An arginine near the target's C-terminus sat at the heart of this site, held between both chains of an antibody Fv. The target was a 4Fe-4S ferredoxin-type domain-containing protein from an unclassified Oscillibacter. All structures were modelled, so every effect on binding is a prediction rather than a measurement.

Target sequence: MKRSDYLKLCVSAAMLTYRKPKVLYAGIEYYPEGYEMRFDKSGKAIHTAILRDCAKKNCLFYCPLKKVQEVARDE

Starting Fv: VH: EVQLVESGGGLVQPGGSLKLSCAASGFTISTRSIHWVRQASGKGLEWVGRIRSKLRGSATAYAASMRGRLTISRDDSKNTAFLQMNSLKSDDTAMYYCVILSYVKGGQWGQGTLVTVSS VL: DIVMTQSPLSLSVTPGEPASISCRSSQSLVHSNGKNDLEWYLQKPGQSPQPLIYLDSNRASGVPDRFSGSGSGTDFTLKIIRVEAEDAGTYYCMQNLQGLPTFGQGTRLEIK

Predicted complex (target, then binder):
């Protein structure tokens, strides 16, 4: 996903309780919780999505943002 | 850039059949419901059906007015959805749109493809 | 089917003045979690519809903040604080409760 789209999706997920936004990562749906940017040793930006498990709400997953897909609003 | 492009419209005689395509670019449709909406010239918008993602069993639903005459399908490998229309009537003459519902960009519509049913 | 009824069907507004469009559903659109599955679209002449509002009050990306949606249950309103010439077109409400969308009949907005 693009960073700007993902960040707006995180805001929507924080504000909504009905049709709460979901994303797909590695075949599993998650709630988008947050975002992290770091730089590698060559100075390249590494974009990380922070995802919340839909079933185990205390569990967070860190994954590459480029591997995250938006689930449609009415799915 | 997110884009939906409908194609396959044209002139068809009453009782005929037509298959429309909805090709997506700039995103993948595999996690999306694809809706079809039509608009007769000078008239309002009418939902005709949709197909859900494979994760939702590709479940279809159709407007009651279209019952038994439509089949919606998808090919995620081609990033394309389809609307098969059968037993076409003159009142099926309309612009046909495909639509996805996104959080960030809202409902995204293609430019439409014109279907004309006339003898 | 959930019937969506818009009023007025036509509206003529002086530039810079407010506009208000109503949409009423034949049954409640409220979900137990407080948001309504109601959307607003603008169709400019010769164009496909463009999104304005989703889930009754959320502006789609790139929509000016002069547009706002409100309401609950069966009664919904789209407001434009100061109408501009580019706002001309036909406005539609749409419900998507249970994944079976229906549209209002449309409201034509003309600029004086």
């Amino acid at each position: 996903m693009k960073r700007s789209d993902y960040l707006k999706l995180c805001v929507s997920a924080a504000m909504l309780t009905y049709r709460k936004p979901k994303v797909l990562y590695a075949g599993i749906e998650y709630y988008p919780e947050g975002y992290e940017m770091r730089f590698d040793k060559s100075g390249k930006a590494i974009h990380t999505a922070i995802l919340r498990d839909c079933a185990k709400k205390n569990c967070l997953f860190y994954c590459p943002l480029k591997k995250v897909q938006e689930v449609a609003r009415d799915e | 850039e997110v884009q939906l492009v409908e194609s396959g419209g044209g002139l068809v005689q009453p009782g005929g059949s037509l298959k429309l395509s909805c090709a997506a670019s700039g995103f993948t449709i595999s996690t999306r419901s694809i809706h079809w909406v039509r608009q007769a010239s000078g008239k309002g918008l009418e939902w005709v059906g949709r197909i859900r993602s494979k994760l939702r069993g590709s479940a279809t639903a159709y407007a009651a007015s279209m019952r038994g005459r439509l089949t919606i399908s998808r090919d995620d490998s081609k990033n394309t959805a389809f609307l098969q229309m059968n037993s076409l009537k003159s009142d099926d003459t309309a612009m046909y749109y495909c639509v996805i519902l996104s959080y960030v960009k809202g409902g995204q519509w293609g430019q439409g493809t014109l279907v004309t049913v006339s003898s | 089917d959930i019937v969506m009824t818009q009023s007025p069907l036509s509206l003529s507004v002086t530039p810079g003045e407010p506009a208000s469009i109503s949409c009423r559903s034949s049954q409640s659109l409220v979900h137990s979690n407080g948001k309504n599955d109601l959307e607003w679209y603008l169709q400019k002449p010769g164009q496909s519809p463009q999104p304005l509002i989703y889930l009754d009050s959320n502006r789609a990306s790139g929509v000016p903040d002069r547009f706002s949606g409100s309401g609950s249950g069966t009664d919904f309103t789209l407001k434009i604080i100061r109408v501009e010439a580019e706002d001309a077109g036909t406005y539609y409400c749409m419900q998507n409760l249970q994944g079976l969308p229906t549209f209002g009949q449309g409201t034509r907005l003309e600029i004086k």

Binder residues are marked HC (heavy chain) or LC (light chain), and unmarked residues belong to the target. Numbering is sequential along each chain.

That arginine, R73, formed a salt bridge with LC E39 and lay against HC L101, HC Y103, LC Y54 and LC L55. The heavy chain also followed the target's tail from Q69 to E75, while the light chain covered the loop from L16 to R19. Each trial was built on the best design so far, called the parent.

## Trial 1

Together, HC T31G, HC Y103F and LC E39S sharply reduced predicted target engagement. The variant could not be placed reliably, leaving only the parent's contacts as clues. Glycine removed a side chain that touched L24, Q69 and V71, phenylalanine lacked the hydroxyl that bonded to the R19 backbone, and serine could not form a salt bridge with R73. Any of these may have mattered.

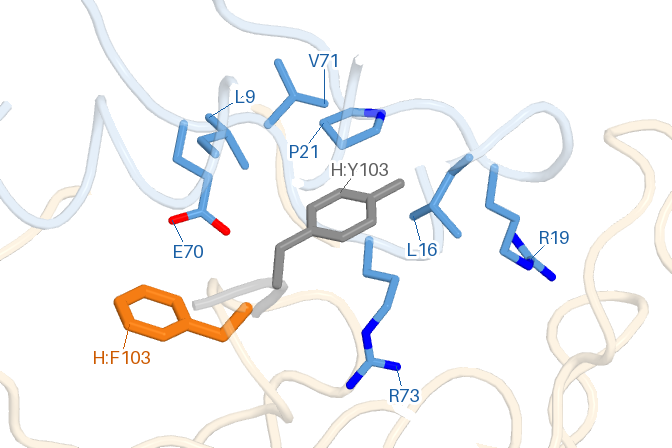
HC Y103F overlaid on the parent's pose, with the old side chain gray, the new one orange, and target residues including L9, R19 and P21 blue. Only one of the repeated predictions is pictured each time, with dashes for its possible hydrogen bonds; the text goes by what most predictions agree on, which may be fewer bonds.

## Trial 2

HC T31R, HC R56N, HC L101N and LC E39W yielded a much looser predicted binder. No dependable pose emerged. The substitutions removed the charges paired with E29 (HC R56) and R73 (LC E39), and made a contact with R73 and D74 polar. Arginine may also have been too large for the space beside L24 and V71.

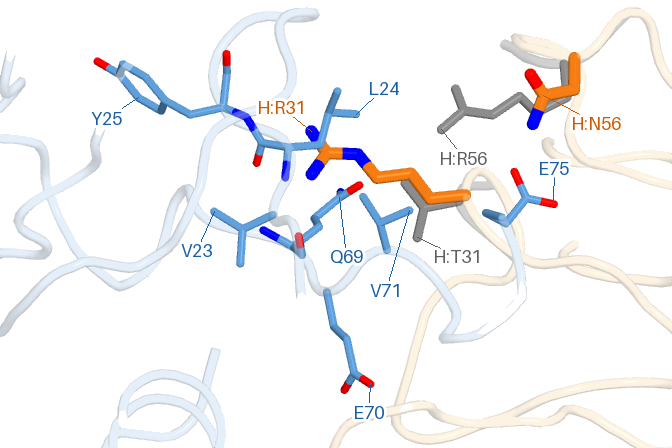
HC T31R and HC R56N overlaid on the parent's pose near L24, Q69, V71 and E75.

## Trial 3

Introducing HC S30N and HC Y103H greatly lowered predicted affinity. In the parent, HC S30 only grazed Q69, whereas HC Y103 nestled among L9, L16, R19, P21 and R73. The variant's binding mode was uncertain, and the old contacts did not establish a cause.

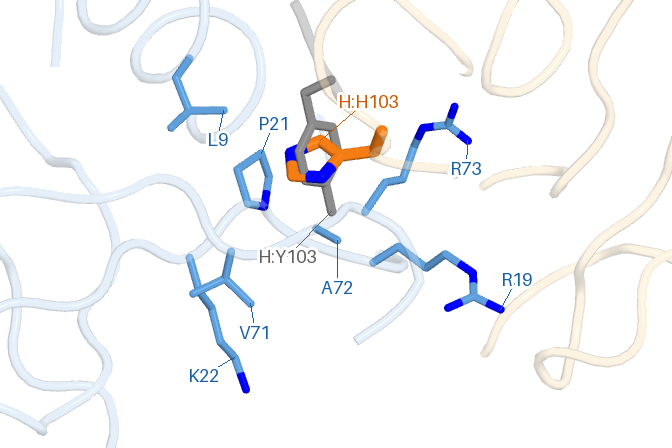
HC Y103H overlaid on the parent's pose among L9, R19, P21 and R73.

## Trial 4

The variant with HC R32H, HC Y103H and LC H31N was predicted to bind more strongly and became the parent. HC H103 packed less widely than tyrosine but kept the hydrogen bonds to R19 and E70. HC H32 retained A72 and let go of E70, while LC N31 stayed against Y18. Elsewhere, HC V104 reached L9 and LC N33 lost a backbone bond to T17.

These mixed changes did not readily explain the gain. They did show that histidine at HC 103, also present in trial 3, was acceptable in different company.

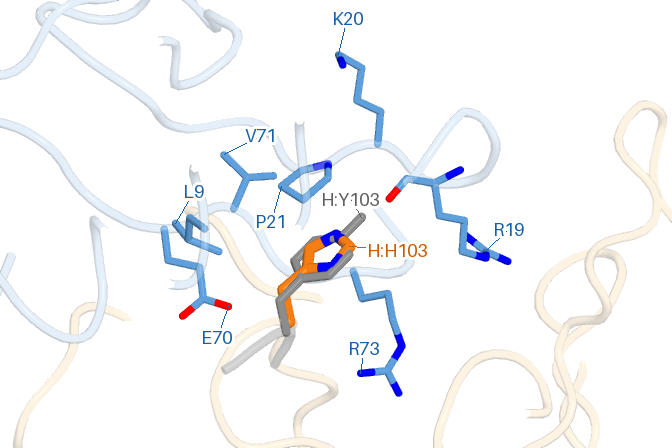
HC Y103H with L9, R19, P21, E70 and R73.

## Trial 5

Modelled engagement fell with HC H32S, LC N58D, LC S61T and LC N96S, and the parent stayed. HC S32 only brushed A72, and LC D58 had no stable target contact. LC T61 still bonded to K8, while LC S96 traded a bond to R19 for one to R73. HC H103 also lost its bond to R19, and LC L55 left L16, suggesting a weaker hold on that loop.

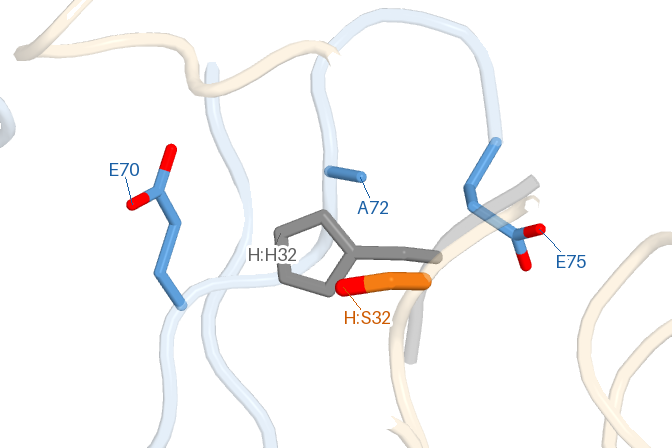
HC H32S beside E70, A72 and E75.

## Trial 6

Applied to the parent, HC S33R and HC L55E gave a far looser binder in the model. No convincing complex formed. HC S33 had held E75 through both backbone and side chain, a close fit that arginine may have crowded. HC L55 had rested on E29, where a glutamate would risk repulsion.

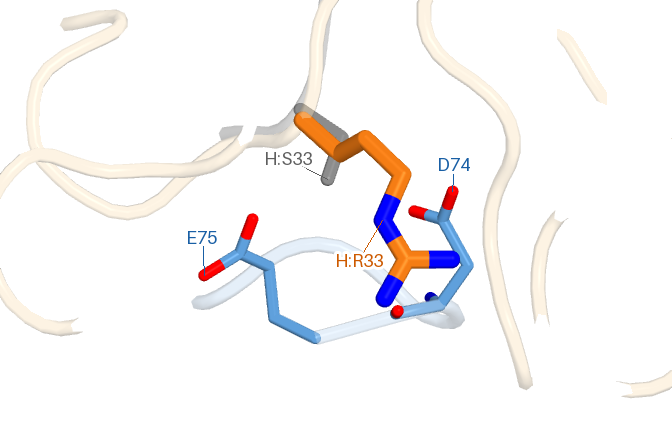
HC S33R overlaid on the parent's pose beside D74 and E75.

## Trial 7

Introducing HC K105R and LC N33D raised predicted affinity, and both were carried forward. The lysine had paired with D5 alone, whereas arginine's broader charged group bridged D5 and E70. LC D33 stayed against T17 and accepted hydrogen bonds from the backbone of T17 and Y18. Either substitution could have supplied the gain.

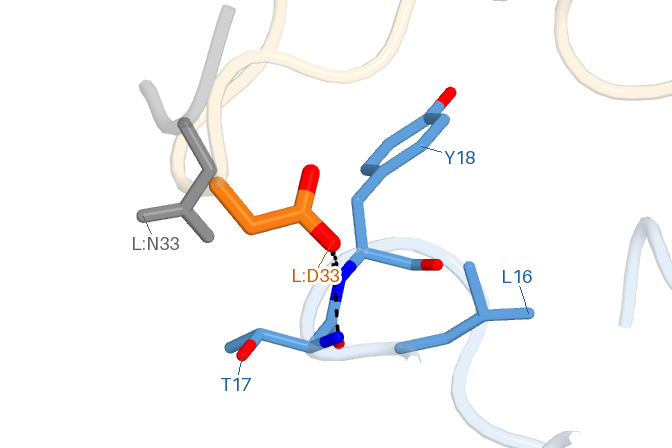
LC N33D alongside L16, T17 and Y18.

## Trial 8

The variant carrying HC R52F, HC R56Q, LC D33E and LC D37Y was expected to bind far less strongly. Its pose was unresolved. All the replaced residues had made polar contacts: HC R52 with the D74 backbone, HC R56 with E29 and E75, LC D33 with the backbone of T17 and Y18, and LC D37 with Y18 and R19. Lost charge pairing on both chains was a plausible cause.

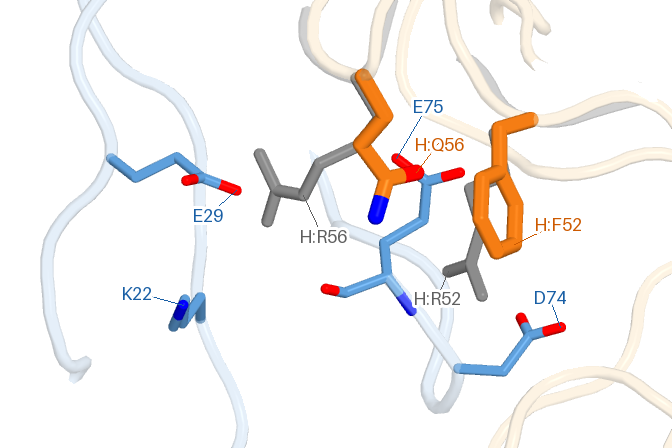
HC R56Q and HC R52F overlaid on the parent's pose near K22, E29, D74 and E75.

## Trial 9

Predicted engagement dropped steeply with HC R56K, LC S32D and LC E39G. The model settled on no clear arrangement. Lysine preserved the charge facing E29, though not arginine's hydrogen-bonding geometry, and LC S32 had only skimmed T17 and Y18. Removing the LC E39 salt bridge to R73 was therefore a natural suspect, but it was not tested alone.

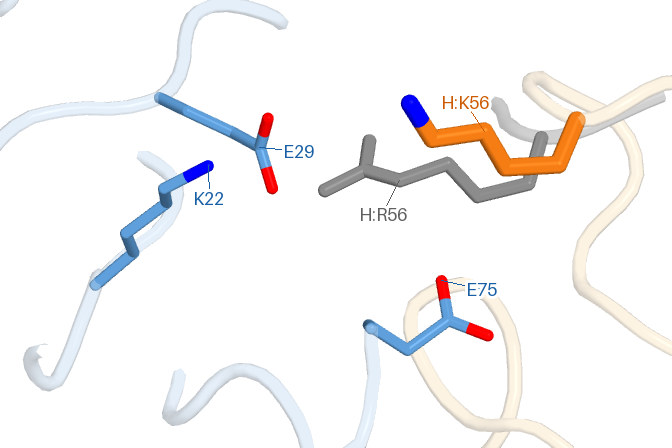
HC R56K overlaid on the parent's pose near K22, E29 and E75.

## Trial 10

HC G106N alone yielded a much looser predicted binder. The glycine had lightly touched R73. Asparagine made no lasting target contact, and LC Y54 lost its packing against R73. Glycine's small size or backbone freedom may have allowed the two chains to close around that arginine.

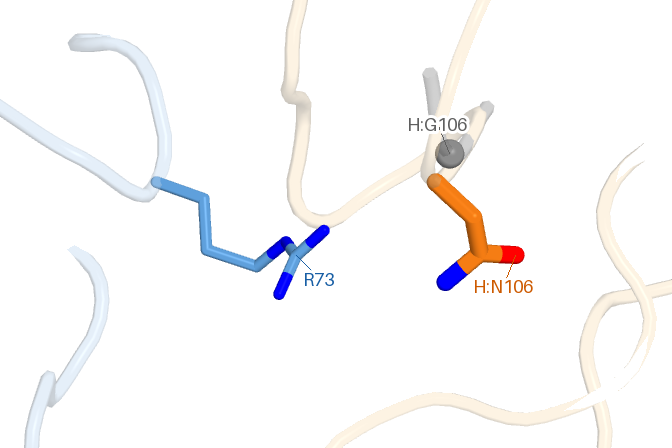
HC G106N near R73.

## Trial 11

Introducing HC S30V, HC S53W, HC R56Y and LC D33G lowered computed affinity severely. There was no trustworthy pose to inspect. Bulky aromatics replaced two residues that had hydrogen-bonded to E75, one of them also paired with E29. Glycine removed the carboxylate that held the backbone of T17 and Y18, so both ends of the interface may have suffered.

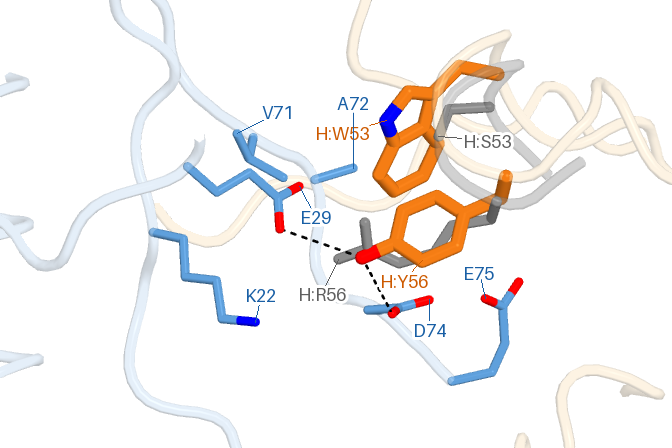
HC R56Y and HC S53W with K22, E29, D74 and E75.

## Trial 12

The HC S33T variant was predicted to bind more strongly and became the parent. Threonine kept both hydrogen bonds to E75, and LC N96 gained one to D74. The added methyl group may have improved the local fit while preserving the hydroxyl, which the arginine in trial 6 lacked.

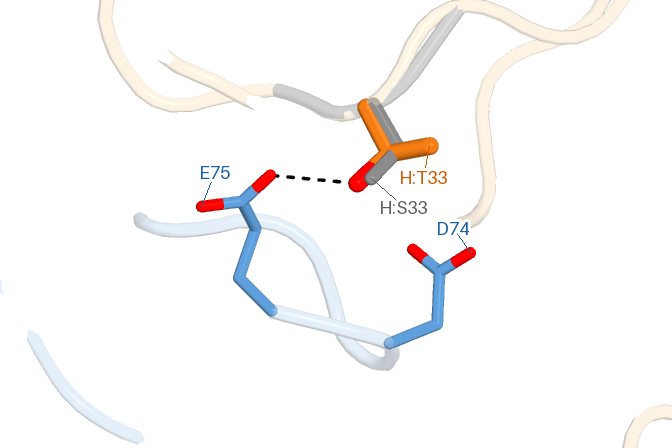
HC S33T beside D74 and E75.

## Trial 13

HC L55G, HC R56L, HC S102P and LC G99E greatly reduced modelled engagement. The variant had no reliable placement. The first two substitutions removed the side chains that packed and paired with E29. Proline could not donate the hydrogen bond that HC S102 had made to E70, and may have distorted CDR-H3. LC G99 had made no consistent contact.

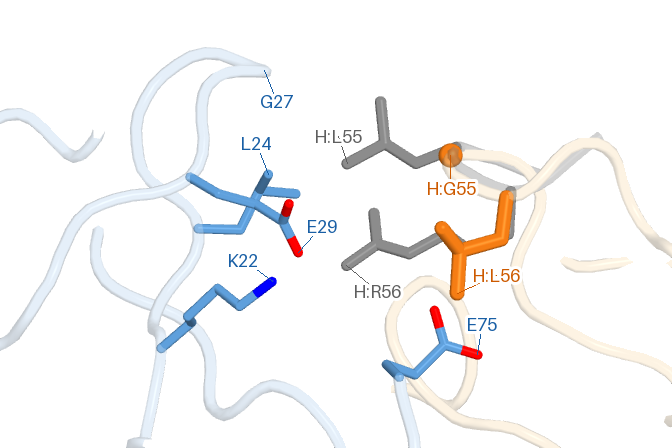
HC R56L and HC L55G overlaid on the parent's pose near K22, L24, E29 and E75.

## Trial 14

HC T28S, HC S30N, LC N31S and LC N96L yielded a tighter predicted binder, which became the parent. HC N30 reached Q69 with a hydrogen bond that serine had not made. LC L96 gave up the bond to D74 but kept its backbone bond to R19 and added packing there. HC S28 and LC S31 preserved the earlier contacts.

The new Q69 and R19 contacts were plausible contributors, though neither was isolated. HC S30N had also been part of the loss in trial 3, so its value may depend on context.

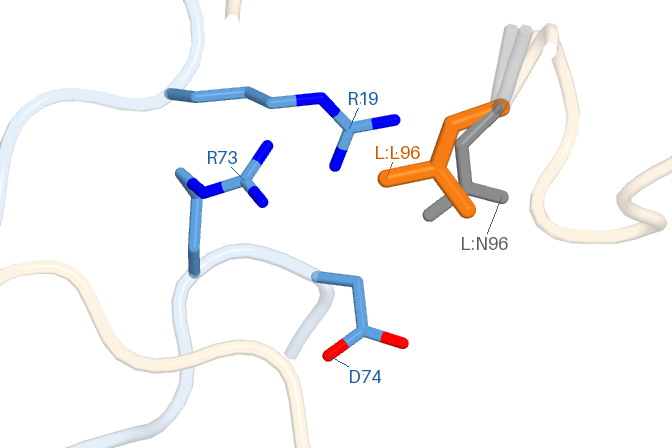
LC N96L with R19, R73 and D74.

## Trial 15

Introducing HC T31V, HC R56F, HC H103P and LC L96Y lowered predicted affinity by a wide margin. The complex was too uncertain to interpret directly. Valine lacked the hydroxyl that had bonded to the E70 backbone, and phenylalanine could not pair with E29 or E75. Proline removed both the ring that bonded to R19 and the backbone donor to E70, while tyrosine may have crowded R19.

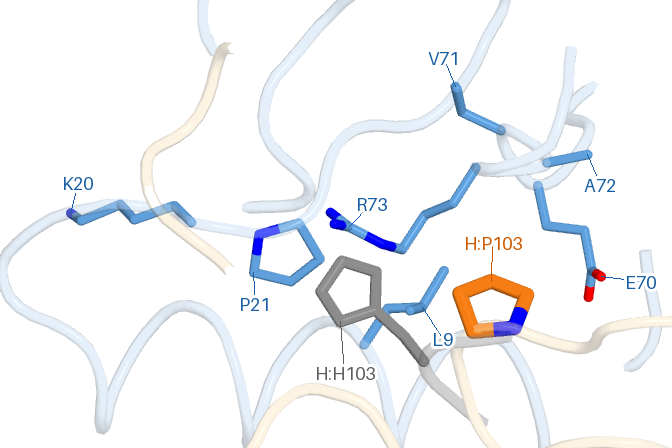
HC H103P among L9, P21, E70 and R73.

## The resulting design

The best design came from trial 14 and was predicted to bind far better than the start, with a confidently modelled interface. It carried HC T28S, HC S30N, HC R32H, HC S33T, HC Y103H, HC K105R, LC H31S, LC N33D and LC N96L.

Final Fv: VH: EVQLVESGGGLVQPGGSLKLSCAASGFSINTHTIHWVRQASGKGLEWVGRIRSKLRGSATAYAASMRGRLTISRDDSKNTAFLQMNSLKSDDTAMYYCVILSHVRGGQWGQGTLVTVSS VL: DIVMTQSPLSLSVTPGEPASISCRSSQSLVSSDGKNDLEWYLQKPGQSPQPLIYLDSNRASGVPDRFSGSGSGTDFTLKIIRVEAEDAGTYYCMQLLQGLPTFGQGTRLEIK

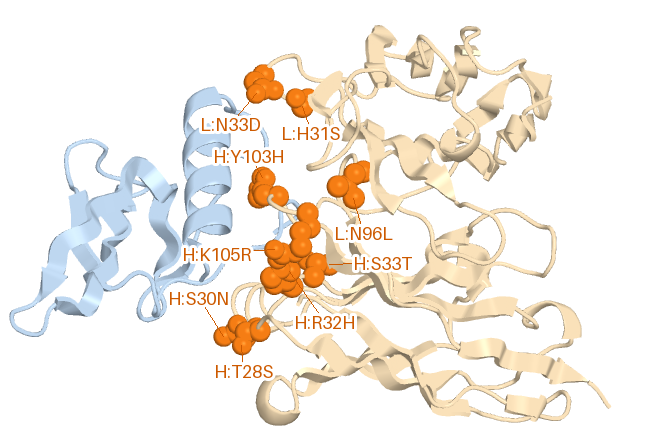
The final complex, with the target pale blue, the binder pale orange and side chains that differ from the start shown as orange spheres.

## What this target wants

The predictions favored acidic light-chain partners for the target's arginines: LC E39 for R73 and LC D37 for R19. They also favored packing around those charges, from HC L101 and LC Y54 on R73 and LC L96 on R19, with a hydrogen-bonding ring at HC 103 touching both. Aspartate at LC 33 suited the backbone around Y18.

Acidic target residues were best met by heavy-chain arginines, HC R56 for E29 and E75 and HC R105 for D5 and E70. Small hydroxyl side chains at HC 31, HC 33, HC 53 and HC 102 held the tail, and HC S33T was the only gain traced to a single substitution.

The predictions argued for keeping glycine at HC 106, despite its slight contact. They disfavored bulky residues beside E75, proline in CDR-H3, and replacing HC R56 or LC E39, although those warnings all came from combined substitutions.